# Fitting a minibinder to an HxlR family regulator

A protein surface that mixes hydrocarbon with charge poses two problems at once. A binder must fit its nonpolar parts closely enough to displace water, and it must do so without stranding polar groups away from a partner. The largely helical site considered here, on an HxlR family transcriptional regulator from Flavobacteriaceae, was such a surface.

Target sequence: MSLIGTKWKPLILFHLLEGGLRSGVLQKKILGISNKMFTQTVRELEKDGLITRTVFPVVPPKVEYRLSPRGKSLEAILRSLDKWGLEDCKK

The starting design was a helical minibinder of 91 residues, for which no reliable bound pose could be modelled.

Starting sequence: SDEEIIAELLRLLRRMVKDPKDRREAIEEFLKILRELLNAHGNPEDLEKIEEVKKRIKKNPKPENPSELIQSLISLFFDVIIEFLASKENQ

Here is the predicted structure of the unmutated complex.
């Protein structure tokens, strides 16, 4: 149901804990996410104030995502979810 | 405290995944605590999501594949925590 479409937020945030990532690199780390779901989810996380998006004016444009300070404050929660199977829940 | 409530919710999520015999009890306690948190700071839509999960459990108390239910609860947890943190920041 719609619940599968909302599971991507903790996965995206988890992969950004170690630093900012290029948009394509971040998307590839999340097995099974579609382009549509990835775009929607990062838009929601940005609206939530949990990530920041940076566009570099090069050709082709380079897009990076990074945790905001508020997103970084979720680190303990994100690491707890990973320890007991965040990856297992993606199926 | 707020940190203690969040830690308890995470412990209950872990119980749901790890112990099939304890799963229903862990889910019921998890929803009770979420409801209490939402009554203090909550969005009415999140309360409706809690009621929908309760109805789903009542219809199928021992699902063969609990993965979708557990994903629902993780998603609901994140939505509530994000709104809770936003509420505290505005105070």
């Amino acid at each position: 149901m719609s619940l599968i479409g909302t599971k991507w937020k903790p996965l995206i945030l988890f992969h950004l804990l170690e630093g900012g990532l290029r948009s394509g690199v971040l998307q590839k780390k999340i097995l099974g996410i579609s382009n549509k779901m990835f775009t929607q989810t990062v838009r929601e996380l940005e609206k939530d104030g949990l990530i920041t998006r940076t566009v570099f004016p090069v050709v082709p444009p380079k897009v990076e995502y990074r945790l905001s300070p508020r997103g970084k404050s979720l680190e303990a929660i994100l690491r707890s979810l990973d320890k007991w199977g965040l990856e297992d829940c993606k199926k | 405290s707020d940190e203690e409530i969040i830690a308890e919710l995470l412990r209950l999520l872990r119980r749901m995944v790890k112990d099939p015999k304890d799963r229903r009890e862990a889910i019921e306690e998890f929803l009770k605590i979420l409801r209490e948190l939402l009554n203090a700071h909550g969005n009415p839509e999140d309360l409706e999501k809690i009621e929908e999960v309760k109805k789903r459990i009542k219809k199928n108390p021992k699902p063969e594949n609990p993965s979708e239910l557990i994903q629902s609860l993780i998603s609901l947890f994140f939505d509530v925590i994000i709104e809770f943190l936003a509420s505290k920041e505005n105070q």

No binder was made or tested; all structures and outcomes were computed. Each mutant was built from, and compared with, the best design up to that point, called the parent.

## L13S/R56Y/I74E

As a variant of the parent, L13S/R56Y/I74E was predicted to be a weaker binder. Two aliphatic side chains, in binder helices 1 and 4, became polar, while an arginine in helix 3 became aromatic. Neither design had a dependable pose, so contacts could not explain the difference, and the starting design remained the parent.

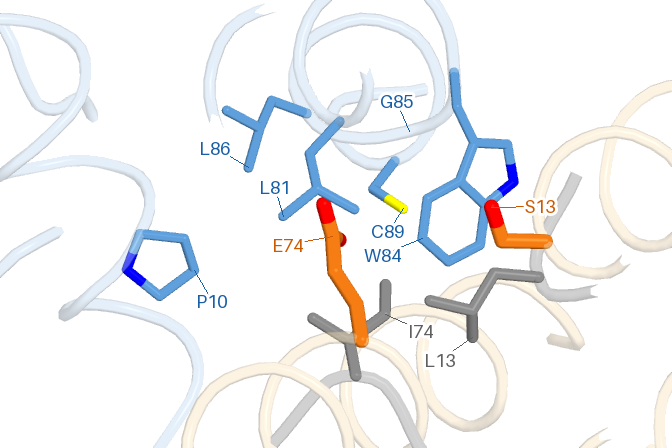
I74E and L13S with target P10, L81 and W84; in the close-ups, old side chains are gray, new ones orange and target residues blue. The close-ups each come from a single predicted structure, whose polar contacts are dashed; only those that persist from model to model count as bonds in the text.

## S67V/E89R

Were the binder to take on S67V/E89R, the expected result would be a loss of binding. Both substitutions lay in helix 4, one replacing a hydroxyl with branched hydrocarbon and the other reversing a charge. Again there was no trustworthy complex from which to read a cause, and the mutant was set aside.

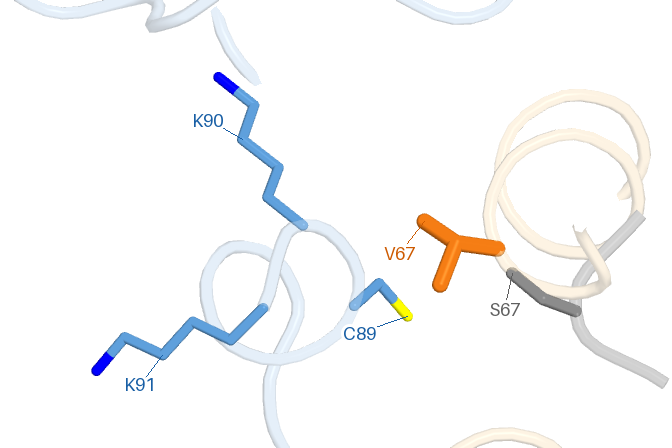
S67V with target C89, K90 and K91.

## V17E/Q71F/S75M/E89M

The mutant V17E/Q71F/S75M/E89M was classified by prediction as affinity-enhancing, and it became the parent. A defined pose now emerged. On binder helix 4, F71 lay against target L81, W84 and G85, M75 touched target T6, P10 and L81, and M89 rested on target R70. From helix 1, E17 hydrogen-bonded to target S80 and W84, packed against K83 and W84, and formed a salt bridge with K83.

Replacing polar groups with hydrocarbon plausibly gave helix 4 a face suited to the target's nonpolar patch, while the glutamate satisfied polar groups beside it. The four substitutions came together, so none could be credited alone.

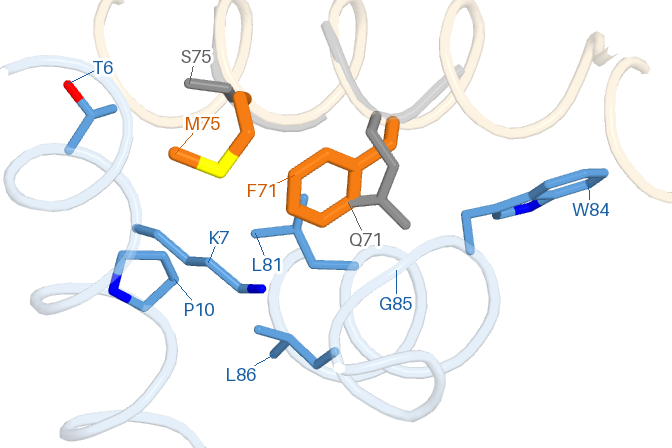
Q71F and S75M with target T6, P10, L81 and W84, the old binder superposed on the new pose.

## F71W/F78Q

The binder was next changed by F71W/F78Q, and a severe impairment of binding was predicted. In the parent, binder F71 covered target L81, W84 and G85, and F78, farther along helix 4, packed against target K9, P10, L13, I77 and L81. The mutant had no reliable pose and was discarded. A larger ring may have crowded the first site, and an amide was probably a poor cover for the mostly nonpolar second.

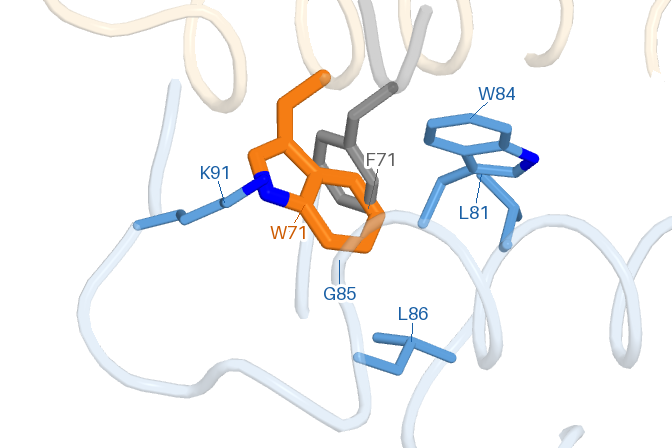
F71W with target L81, W84 and G85, the mutant superposed on the parent's pose.

## L13I/F77L

For the binder carrying L13I/F77L, the modelled association was favored over that of the parent, and both substitutions were retained. Binder L13 in helix 1 had only grazed target S80, and isoleucine made no lasting contact. At binder position 77 in helix 4, leucine packed against target I77 as phenylalanine had, and binder I74 now reached that residue too. The smaller side chain may have let the helix settle more snugly, although an effect of L13I could not be excluded.

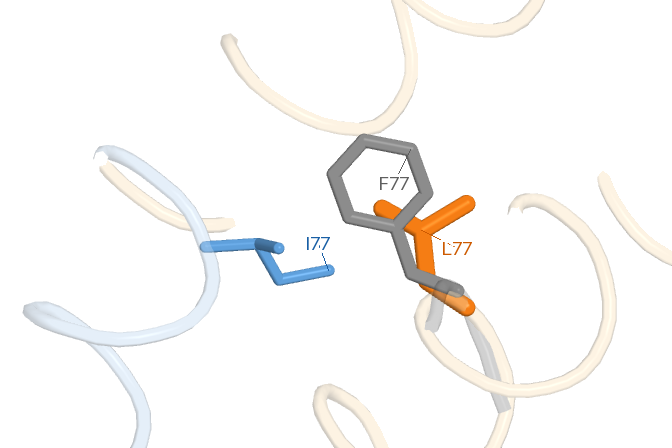
F77L with target I77.

## K49M/F71Y

Relative to the parent, K49M/F71Y was computed to bind more weakly, and it was not kept. Methionine in binder helix 3 reached target L3 and I4, where lysine had made no steady contact. Y71 retained the phenylalanine's contacts with target L81, W84, G85 and L86, but binder E17 stopped packing against target K83. The contacts offered no clear explanation; one possibility was the cost of shedding water from the tyrosine hydroxyl.

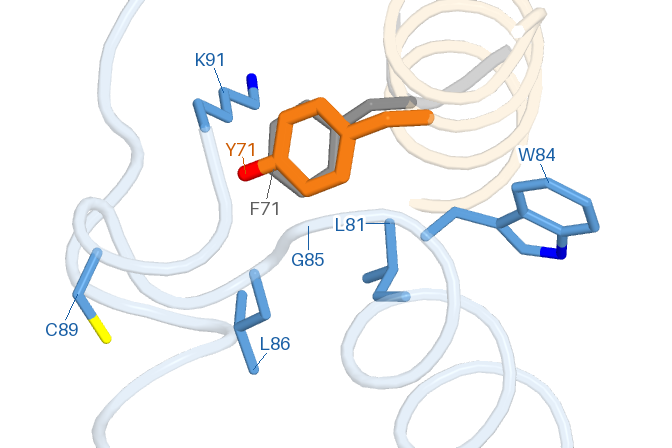
F71Y with target L81, W84, G85 and L86.

## I82S/L85Y

Introducing I82S/L85Y into helix 4 led to a predicted loss of binding, so the parent stood. Binder I82 had packed against target L50, which serine scarcely reached. Y85 preserved the leucine's backbone hydrogen bond to target R70 and its contact with L74, adding packing on L50 and R70 and a hydrogen bond to S73.

Elsewhere, binder F78 gained contact with target L74 and binder I81 with target I77, while binder I74 and M89 lost target I77 and D48, respectively. The new interactions apparently did not repay the lost isoleucine and the rearranged packing.

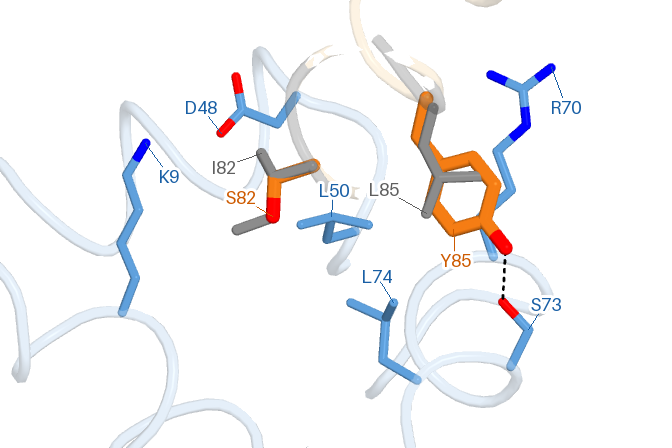
L85Y and I82S with target L50, R70, S73 and L74.

## F71H/I74V

The mutant F71H/I74V was predicted to be strongly affinity-reducing and was dropped. H71 still touched target W84 and G85 but lost the phenylalanine's contacts with L81 and L86. V74, a carbon shorter than isoleucine, kept target I77, S80 and L81 but no longer reached W84. Binder I82 also parted from target L50. Smaller side chains, one of them polar, probably left the hydrophobic patch incompletely covered.

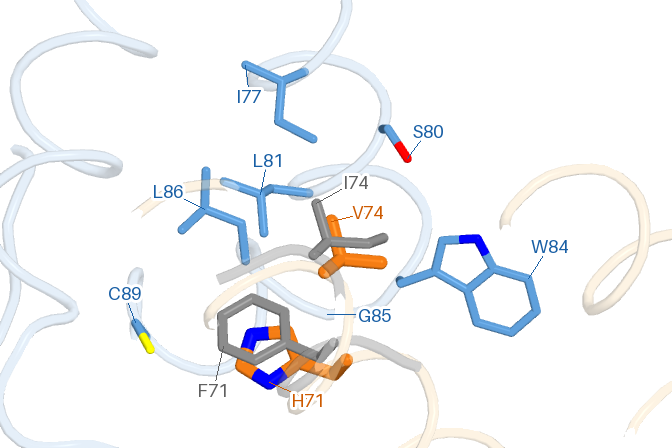
F71H and I74V with target I77, L81, W84 and L86.

## F71W/L77I

When the binder was changed by F71W/L77I, computed binding was greatly impaired, and the parent was kept. With no dependable pose, neither the binder's F71 contacts around target W84 nor its L77 contact with target I77 could be traced. Isoleucine branches closer to the backbone than leucine and may have fitted differently. Tryptophan, however, had now accompanied two large losses, suggesting that position 71 had little room for a fused ring.

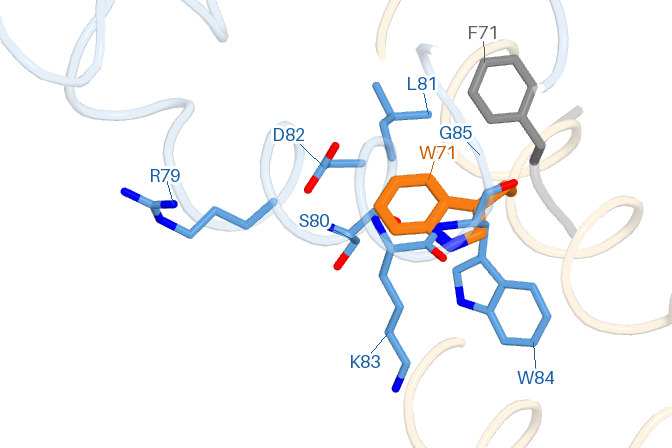
F71W with target L81, W84 and G85, the mutant overlaid on the parent's pose.

## R23I/F71S/I74W/L77V

With R23I/F71S/I74W/L77V, association was predicted to be heavily disfavored, and the mutant was rejected. Binder R23 in helix 2 had merely brushed target W84, but F71, I74 and L77 together had covered target I77, S80, L81 and W84. No credible pose remained. Shrinking two of these side chains while enlarging the one between them likely spoiled the matching shapes.

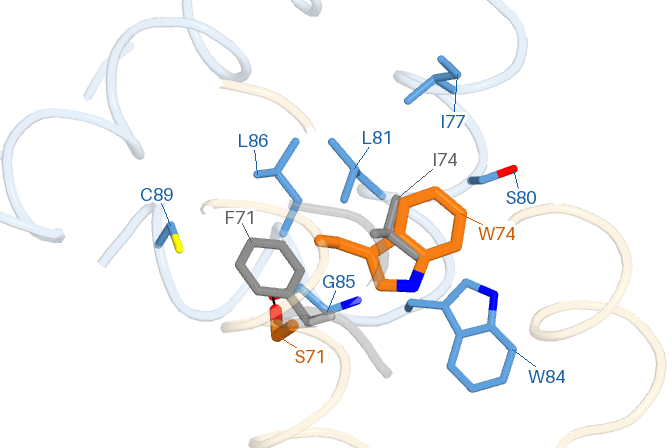
F71S and I74W with target I77, S80, L81 and W84.

## I13V/S67K/K88E

As a variant of the parent, I13V/S67K/K88E was predicted to be a stronger binder, and it became the new parent. Binder K67 kept the serine's contact with target W84 and added a salt bridge to target D88. Toward the other end of helix 4, binder K88 had lain just within reach of target R70, a like charge, whereas E88 formed a salt bridge with it. Binder V13 only skimmed target S80, where isoleucine had made no steady contact. Complementary charges flanking the nonpolar core were the likeliest explanation, though neither was examined alone.

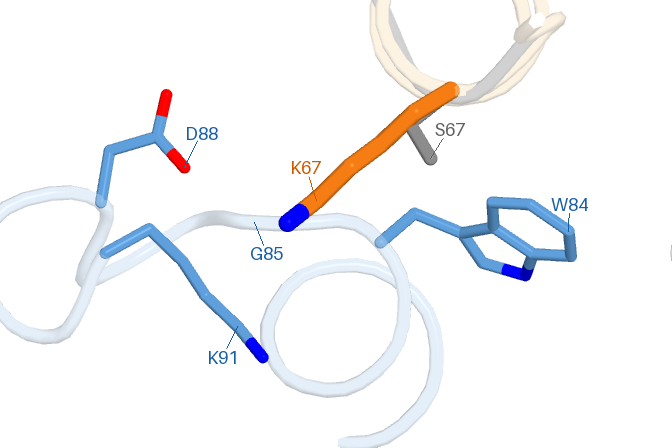
S67K with target W84 and D88.

## E17Y/F71Q/E88D/M89Q

Were the binder to adopt E17Y/F71Q/E88D/M89Q, a large loss of binding would be expected. The mutant lacked a reliable pose and was abandoned. In the parent, E17 had hydrogen-bonded to target S80 and W84, F71 had packed around target L81 and W84, E88 had paired with target R70, and M89 had touched target D48 and G49. Losing a carboxylate, shortening another and making two nonpolar side chains polar could each have contributed.

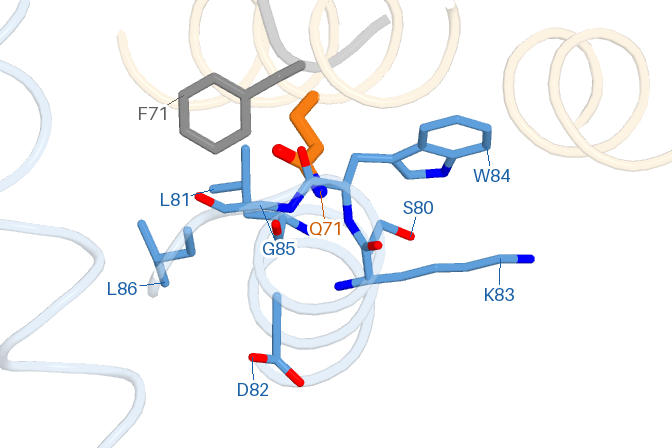
F71Q with target L81, W84, G85 and L86, the mutant superposed on the parent's pose.

## A26L/L85I

The prediction for A26L/L85I placed it among the affinity-reducing mutants, and it was not retained. Binder position 26 in helix 2 made no lasting target contact with either side chain. I85 packed against target L50 but lost the leucine's contact with L74 and its backbone hydrogen bond to R70, while binder M89 left target D48. Branching next to the backbone may have displaced this end of helix 4, though A26L could have acted within the binder.

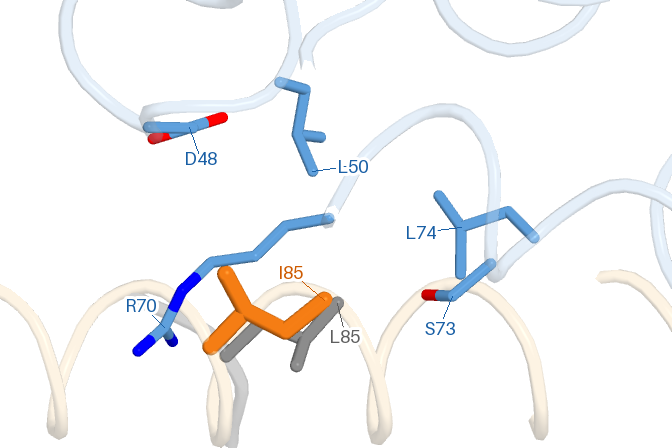
L85I with target L50, R70 and L74.

## E17D/R23E/F78H/E88K

The binder was changed by E17D/R23E/F78H/E88K, with a sharp fall in predicted binding, and the parent was unchanged. No pose could be trusted, so the causes had to be inferred. Aspartate may have been too short for the hydrogen bonds from binder E17 to target S80 and W84. Histidine brought polarity to the F78 site by target P10, L13 and I77, and K88 restored a like charge near target R70. Binder R23 had made only a glancing contact with target W84.

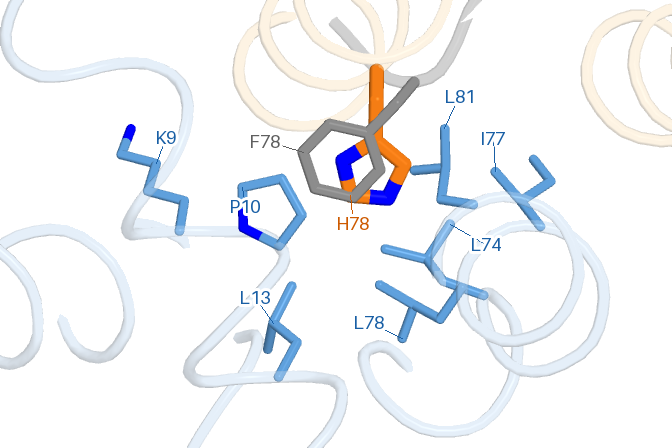
F78H with target K9, P10, L13, I77 and L81.

## R14G/E17L

For the binder carrying R14G/E17L, modelled association was far less favorable than for the parent, which was kept. Both original helix 1 residues had hydrogen-bonded to target S80, and E17 also to W84. Neither replacement side chain could do so, and glycine tends to destabilize helices. The disappearance of a defined pose suggested that this polar contact, or the helix presenting it, helped to position the binder.

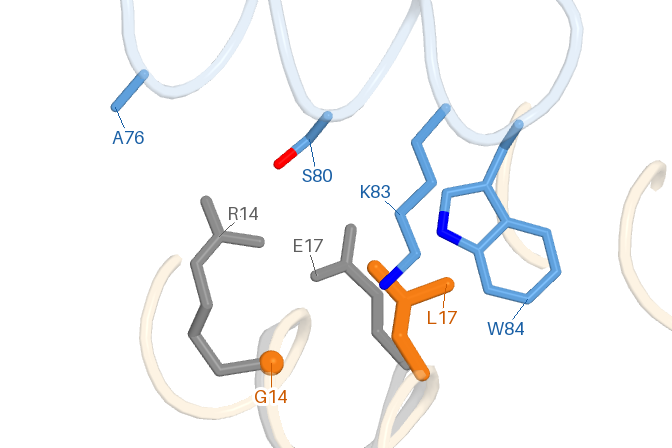
E17L and R14G with target S80, K83 and W84, the mutant overlaid on the parent's pose.

## F71E/M75V

Compared with the parent, F71E/M75V was predicted to be a much weaker binder and was discarded. Binder F71 had packed against target K7, L81, W84, G85 and L86, and M75 against target T6, P10 and L81. The mutant had no dependable pose. A carboxylate would be costly to bury on this largely nonpolar surface, and valine probably lacked methionine's reach.

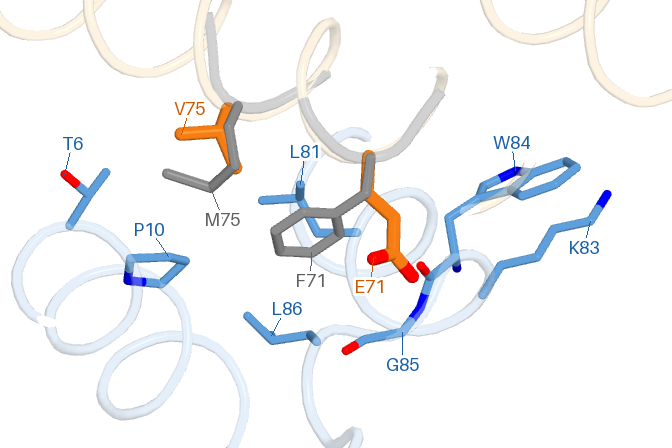
F71E and M75V with target T6, P10, L81 and W84, the mutant superposed on the parent's pose.

## What the target favored

The best design carried L13V/V17E/S67K/Q71F/S75M/F77L/K88E/E89M relative to the start. It was predicted to bind far better, with a confidently modelled interface.

Final sequence: SDEEIIAELLRLVRRMEKDPKDRREAIEEFLKILRELLNAHGNPEDLEKIEEVKKRIKKNPKPENPKELIFSLIMLLFDVIIEFLASEMNQ

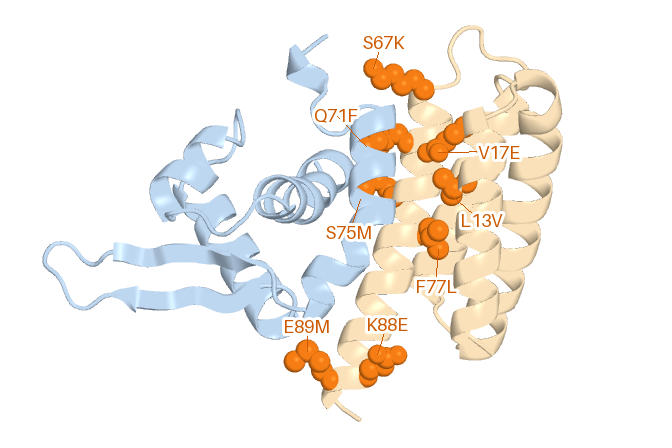
The whole final complex, with the target pale blue, the binder pale orange and side chains that differ from the start as orange spheres.

The predictions favored a nonpolar face on binder helix 4: phenylalanines at 71 and 78, isoleucine at 74, methionine at 75 and leucine at 77, together covering target P10, L13, I77, L81 and W84. Binder L10 and I70 added packing on target I77 and W84, respectively. Farther along, binder L85 met target L74 and R70, and binder M89 lay against target D48 and G49.

Around that core, they favored matched polar groups: binder R14 and E17 for target S80, E17 also for target W84, lysine at binder position 67 for target D88, and glutamate at binder position 88 for target R70.

They disfavored mutants with larger, smaller or more polar replacements for binder F71, polar residues at 78, anything tried in place of E17, or tyrosine or isoleucine at 85. Because substitutions always came in groups, these preferences remained inferences. Overall, the predictions favored closely fitted hydrocarbon at the center and complementary charge at the edges, and added contacts alone were no guarantee of a gain.